Client: Two adjacent F residues on one helix give this site its character. The target is SpoIIID, a bacterial regulator of sporulation genes, and the binder is a nanobody.
Target sequence: MQDYIEQRVVEIGKYILATRATVRQVARFFGVSKSTVHKDVTDRLPRINQKMAKEVKKVLEHNKAERHLRGGEATRQKFLRLRQKST
Starting nanobody: QVQLQESGGGLVQAGGSLRLSCAASGSISGRIAMTWYRQAPGKQREWVATMLSSGITFYASSVEGRFTLSRDNAKNTVYLQMNSLKPEDTAVYYCNLFRRRVDYWGQGTQVTVSS

This is the structural model for those sequences.
Amino acid sequence: MQDYIEQRVVEIGKYILATRATVRQVARFFGVSKSTVHKDVTDRLPRINQKMAKEVKKVLEHNKAERHLRGGEATRQKFLRLRQKST
Amino acid sequence: QVQLQESGGGLVQAGGSLRLSCAASGSISGRIAMTWYRQAPGKQREWVATMLSSGITFYASSVEGRFTLSRDNAKNTVYLQMNSLKPEDTAVYYCNLFRRRVDYWGQGTQVTVSS
Repeated sequence: MQDYIEQRVVEIGKYILATRATVRQVARFFGVSKSTVHKDVTDRLPRINQKMAKEVKKVLEHNKAERHLRGGEATRQKFLRLRQKST
Repeated sequence: QVQLQESGGGLVQAGGSLRLSCAASGSISGRIAMTWYRQAPGKQREWVATMLSSGITFYASSVEGRFTLSRDNAKNTVYLQMNSLKPEDTAVYYCNLFRRRVDYWGQGTQVTVSS
């Protein structure tokens, strides 16, 4: 794995942990495809830092579960913006 | 291997400013990515701010608008400008760098904000 890919993968992991961003938000922020983000966090990150990968997975699973809650995506986006300012 | 050295901590009155530095030395190539954490007595270490290798920055909500990251790539140094300091900003501030599957930490610098 090339050094710049390892760096990107770890930076994506840190960003998700700090902001609780969704895969779509990460893709926009880093200028990569959603499929690249998914591969980075599900395939590459566990090989680089397994502990971080487990924590990132919890965030992404929590985000997915919240999409099924009453209040919809507008409420979730408000929480993401507020959490980004509070963390 | 990499060594990190924080500096710039001290005692300051509420409303004042400090600039922290984190200088990286050793086997460093490319643009420096750096994260600042802090730990107050009796509390868990908390994330403060991150600068990505791209230069993009993001901040904890408790410090956003008051703290600003900057970088000097020639000196392998990241700066944390802390303005409008509050007593709750009192902590030991640590810089952290992750490279080649290793977390590097500095020894920390004390920031004390008196009321």
How does the nanobody meet those two aromatics?

Consultant: They are the target's F29 and F30, numbering each chain sequentially as shown. In the starting model, the binder's L52 packs against F30 and E11, I56 against F29, and F58 against Y15 and T19. The binder's R101 pairs with the target's E6. Nothing here has been tested at a bench: the structures and the effects on binding are all model predictions.

Client: Take L52→F with Y59→F, both in CDR2. L52 lies on the target's E11 and F30, while Y59 has no steady contact. What happens?

Consultant: Predicted binding is essentially unchanged, so the running best stays as it is. F52 now reaches E11, Y15, F29 and F30, and F59 still contacts nothing steadily. The wider aromatic contact probably adds little net benefit.

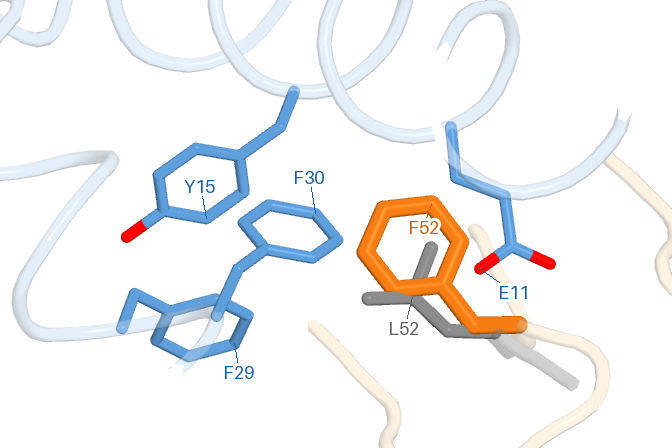
L52→F near the target's E11, Y15, F29 and F30, with the old side chain gray, the new one orange and target residues blue. The close-ups each come from a single predicted structure, whose polar contacts are dashed; the description keeps to bonds found in a majority of the models.

Client: What about L52→I together with F58→M? Here L52 touches E11 and F30, and F58 touches Y15 and T19.

Consultant: This mutant ranks lower and is dropped. The model settles on no reliable pose, so there are no new contacts to read. Both substitutions stay nonpolar but change side-chain shape, which may spoil the fit; the pair can't be separated.

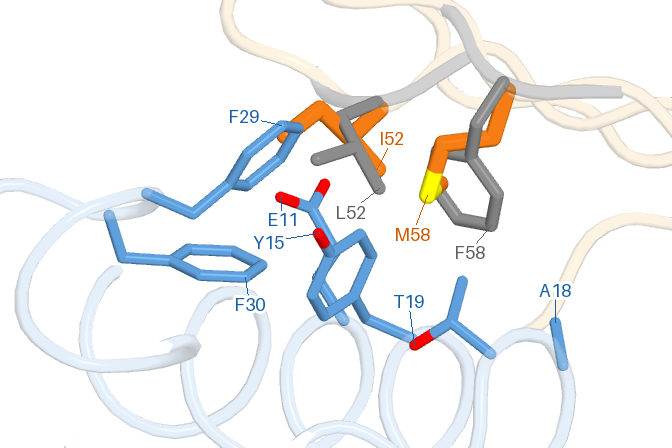
L52→I and F58→M laid onto the earlier pose, near the target's E11, Y15, F29 and F30.

Client: Next is S54→K, also in CDR2, where S54 makes no steady contact.

Consultant: Predicted binding is unchanged, and the running best stands. K54 finds no steady partner either, though the pose shifts and the backbone of the binder's R101 gains a hydrogen bond to the target's E6. A side chain without a partner probably matters little here.

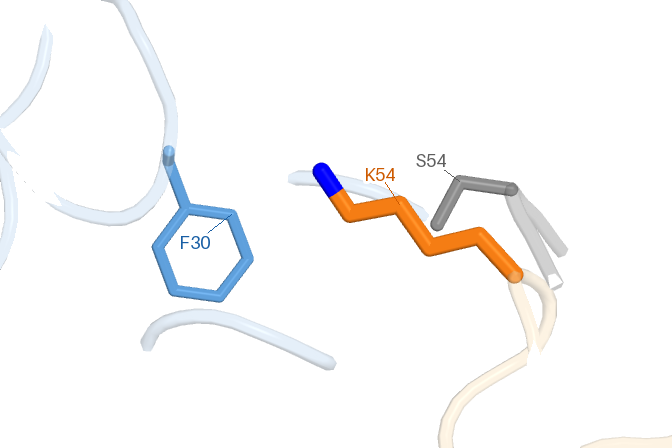
S54→K, with the target's F30.

Client: Now three together: A33→L in CDR1, I56→T in CDR2 and R101→L in CDR3. A33 only grazes the target's Q7 and E11, I56 packs on F29, and R101 pairs with E6, bonds to the backbone of R47 and lies on I48.

Consultant: The mutant ranks much higher and becomes the running best. L33 now packs on E11 and K14, T56 keeps F29, and L101 rests on E6 and I48 without the salt bridge. The pose also shifts, bringing the binder's R31 onto Y4 and Q7 and F98 onto K14. Added nonpolar contact from L33 may help, but the three substitutions share the credit.

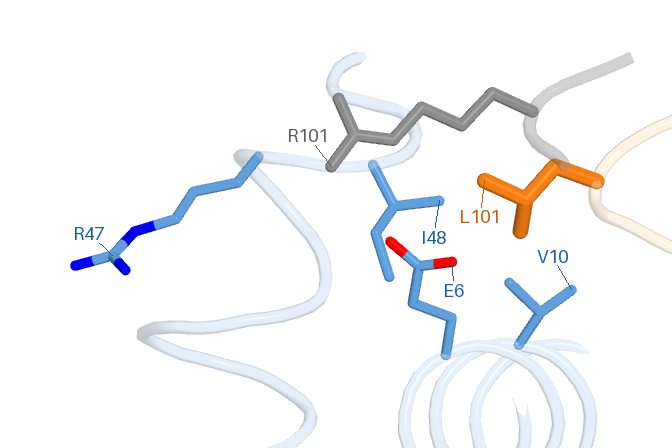
R101→L near the target's E6, V10, R47 and I48.

Client: On that design, try L52→F again, now with R100→W in CDR3. L52 currently packs on E11, F29 and F30, and R100 just brushes Q7.

Consultant: It ranks much lower, so neither substitution is kept. No dependable pose emerges, leaving the new contacts unknown. Swapping a charged R for a bulky, nonpolar W may disturb the loop, but the test doesn't isolate it from L52→F.

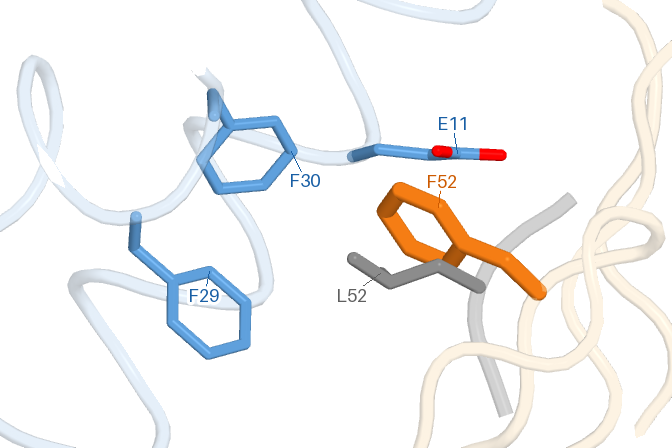
L52→F laid onto the earlier pose, near the target's E11, F29 and F30.

Client: Then I32→S in CDR1 with L52→N. I32 makes only marginal contact with Q7 and E11; L52 still covers E11, F29 and F30.

Consultant: This one ranks higher and is carried forward. S32 stays marginal, while the N52 side chain hydrogen-bonds to the backbone of F29 and packs on that residue. The pose moves too: the binder's R31 leaves Y4, packs on R8 and E11, and forms a salt bridge with E11. L33 gives up K14, and the S53 backbone loses its bond to E11. The new polar and charged pairings plausibly help, with credit shared between the substitutions.

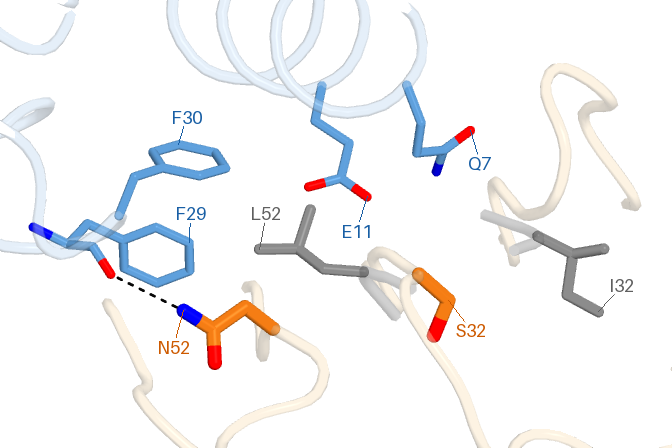
I32→S and L52→N near the target's Q7, E11, F29 and F30.

Client: Does F98→Q in CDR3 work? F98 packs on Q7, V10, E11 and K14, and its backbone bonds to Q7.

Consultant: Predicted binding is greatly reduced, and F98 stays. The model gives no trustworthy pose for Q98. Since this is a single substitution, the drop belongs to it; losing a large nonpolar ring is the likely cause.

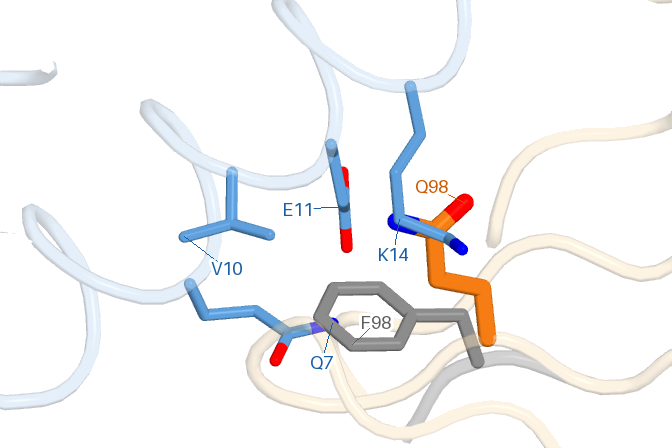
F98→Q laid onto the earlier pose, near the target's Q7, V10, E11 and K14.

Client: And T50→K in CDR2, where T50 packs on Y15 and F29?

Consultant: The mutant ranks far lower, so T50 remains. Again the pose is unreliable and shows no usable contacts. A long, charged side chain probably fits poorly where a small one sits against two aromatics.

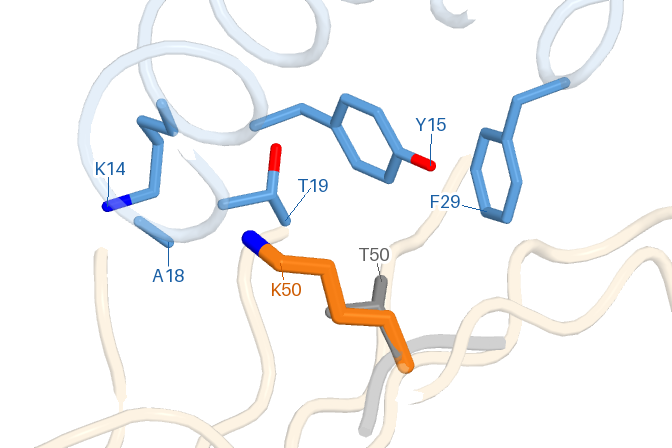
T50→K laid onto the earlier pose, near the target's K14, Y15, T19 and F29.

Client: Consider F58→Q alone. F58 now packs on Y15, T19 and F29.

Consultant: Predicted binding is improved, and Q58 joins the running best. Q58 keeps Y15 and F29 but drops T19. Fewer contacts don't explain a gain, so the cause stays open.

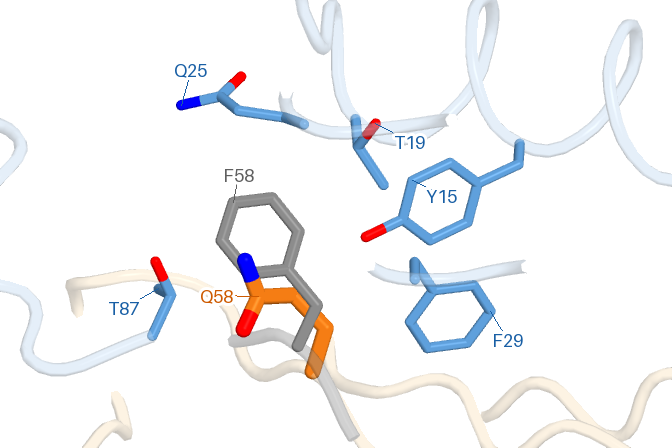
F58→Q near the target's Y15, T19 and F29.

Client: Another triple: R31→M, N52→F and T56→L. R31 packs on Q7, R8 and E11 and pairs with E11; N52 bonds to the backbone of F29 and packs on it; T56 also packs on F29.

Consultant: It ranks much lower and is discarded. M31 moves to D3, Y4 and Q7, F52 covers E11, Y15, F29 and F30, and L56 stays on F29. In the shifted pose, S53 regains hydrogen bonds to E11 and L101 reaches I48, but L33 loses F30 and T50 loses both Y15 and F29. Giving up the R31 charge pair is one plausible cost, though three substitutions are tangled together.

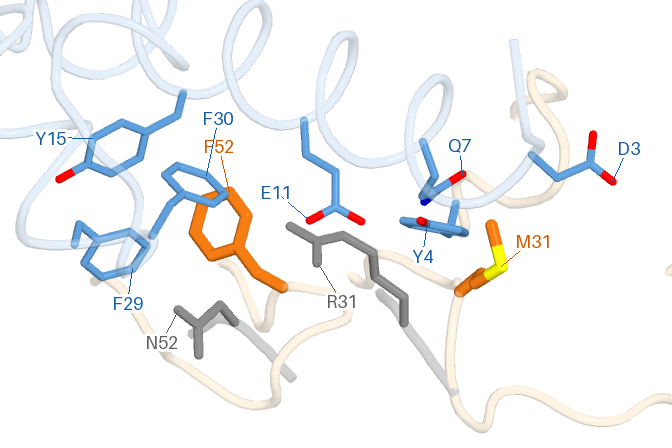
R31→M and N52→F near the target's Y4, Q7, E11, F29 and F30.

Client: What of R31→I, S32→L and Q58→F? R31 holds E11, Q7 and R8, S32 barely meets Q7 and E11, and Q58 packs on Y15 and F29.

Consultant: Predicted binding is sharply reduced, and the running best is kept. There is no credible pose, hence no contacts to compare. All three substitutions replace polar side chains with nonpolar ones, and I31 can't pair with E11; which matters most is unresolved.

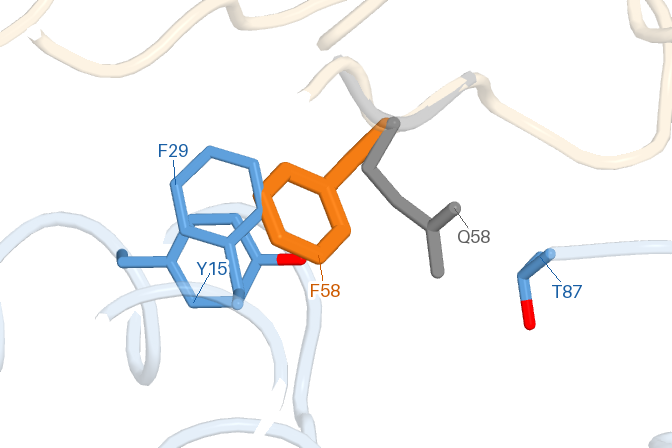
Q58→F laid onto the earlier pose, near the target's Y15, F29 and T87.

Client: Then Q58→L by itself, starting from the same contacts with Y15 and F29.

Consultant: This mutant also ranks much lower, leaving Q58 in place. L58 keeps both contacts and adds T19, while the binder's T50 loses Y15. More contact evidently isn't enough; the loss of polarity at 58 may be what hurts.

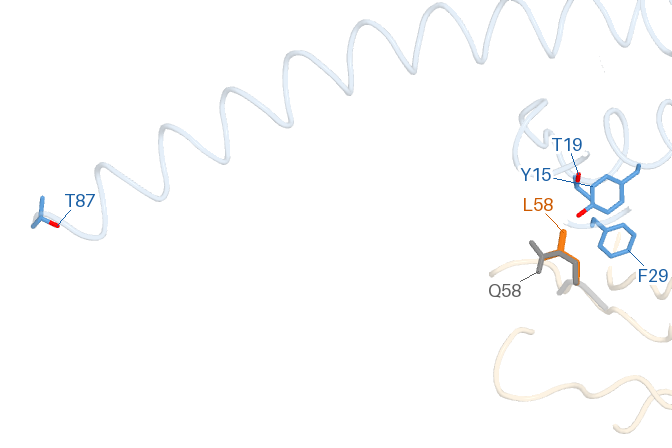
Q58→L near the target's Y15, T19 and F29.

Client: How about R31→V with L33→H in CDR1? R31 pairs with E11 and also packs on Q7 and R8, while L33 packs on E11, F29 and F30.

Consultant: It ranks far lower, and both original residues stay. V31 has no steady contact, and H33 keeps E11 and F30 but not F29. Losing the positive charge opposite E11 likely contributes, though H33 may share the blame.

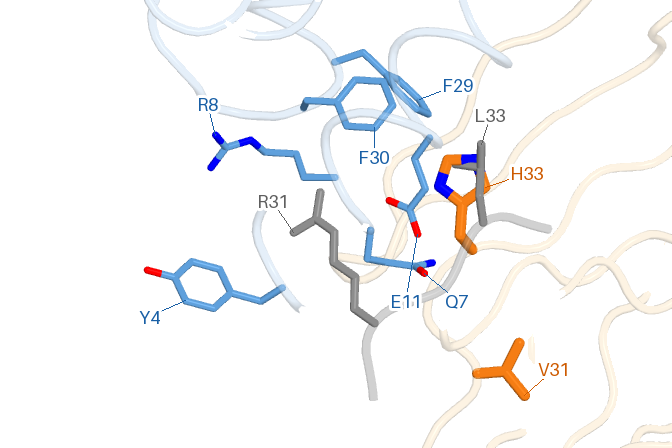
R31→V and L33→H near the target's Q7, E11, F29 and F30.

Client: S32→H, then, at a residue that only skims Q7 and E11?

Consultant: Predicted binding is unchanged, so S32 is retained. H32 makes the same faint contact, which suggests this spot carries little of the interface.

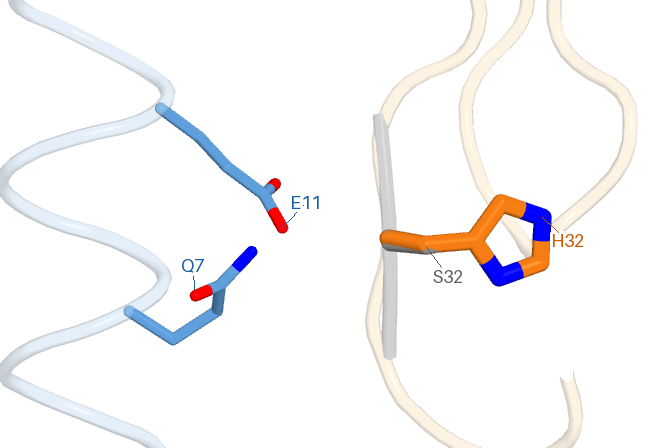
S32→H near the target's Q7 and E11.

Client: Does F98→W fare differently from Q? F98 packs on Q7, V10, E11 and K14, with its backbone bonded to Q7.

Consultant: It too ranks much lower, and F98 stays. W98 still packs on V10, E11 and K14 but loses Q7 entirely. The backbone bonds from R100 and L101 to Q7 go as well, as does Q58's contact with Y15. The larger ring system probably displaces the loop.

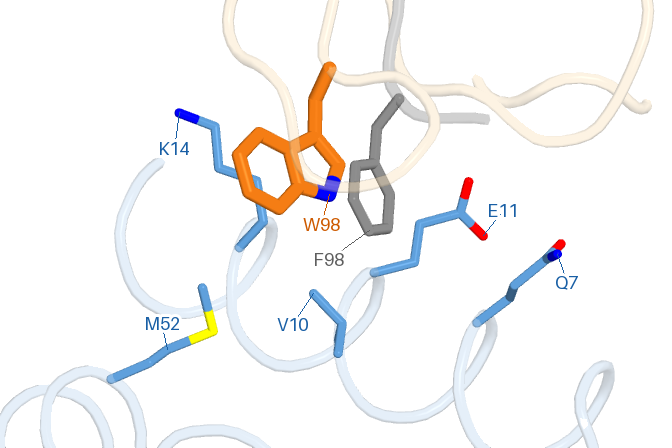
F98→W near the target's Q7, V10, E11 and K14.

Client: Next come S32→K, Q58→N and D103→Y. S32 is marginal, Q58 packs on Y15 and F29, and D103 in CDR3 forms a salt bridge with K14.

Consultant: The mutant ranks lower and isn't adopted. K32 remains marginal, N58 hydrogen-bonds to Y15 and packs on F29, and Y103 merely packs on K14. Losing the negative charge opposite K14 is a likely cost, but no single substitution can be blamed.

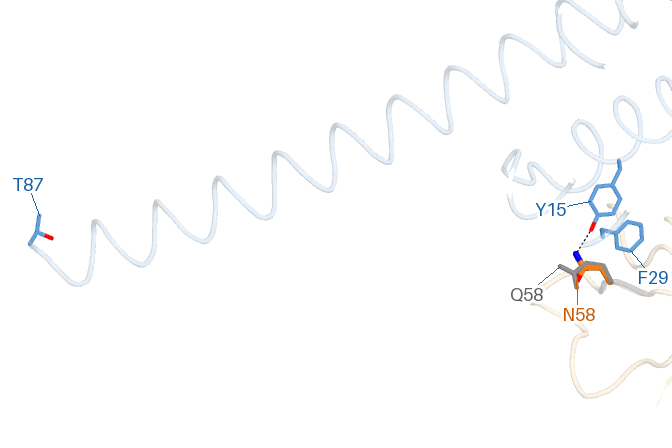
Q58→N near the target's Y15, F29 and T87.

Client: And R99→K in CDR3, where R99 just grazes Q7?

Consultant: Predicted binding is unchanged, and R99 is kept. K99 grazes Q7 in the same way. It also keeps the positive charge, which fits the flat result.

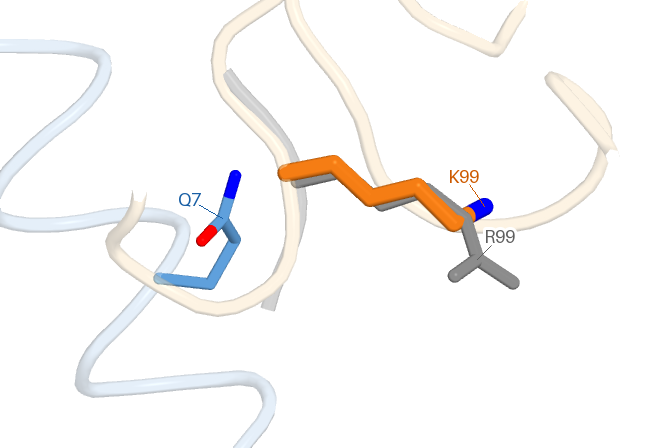
R99→K near the target's Q7.

Client: Which design stands at the end?

Consultant: The one set by F58→Q, which carries I32→S, A33→L, L52→N, I56→T, F58→Q and R101→L. It ranks far above the starting design, and its predicted interface is confident.
Overall best: QVQLQESGGGLVQAGGSLRLSCAASGSISGRSLMTWYRQAPGKQREWVATMNSSGTTQYASSVEGRFTLSRDNAKNTVYLQMNSLKPEDTAVYYCNLFRRLVDYWGQGTQVTVSS

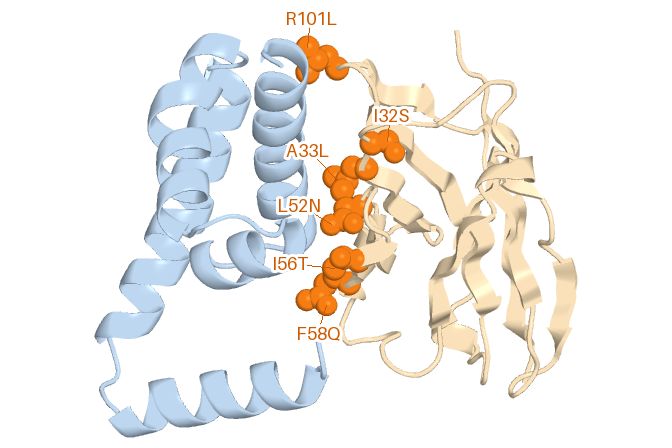
The whole complex, target pale blue and binder pale orange, with side chains that differ from the start as orange spheres.

Client: So what does this target want from a binder?

Consultant: The predictions favor an aromatic side chain of the right size at 98, against Q7, V10, E11 and K14: F ranks well above both Q and W, each tested alone. Beside Y15 and F29, they favor a small T at 50 over a long, charged K, and Q at 58 over F or L. N58 is less certain, because it is only tried in company.

Charge pairing is the next theme. R31 faces E11, and every mutant that replaces it with M, I or V ranks much lower, but always alongside other substitutions. D103 opposite K14 looks useful on similarly shared evidence.

Around F29 and F30, the best design uses L33 for nonpolar contact, N52 to bond to the F29 backbone, and T56 against F29. L101 rests on E6 and Q7. These four arrive in groups, so their separate worth is unproven.

Positions 32 and 99 tolerate the single changes tried, as does 54 in the starting design, so they promise little. The main thing to avoid is judging by contact alone: L58 touches more of the target than Q58 and still ranks far lower.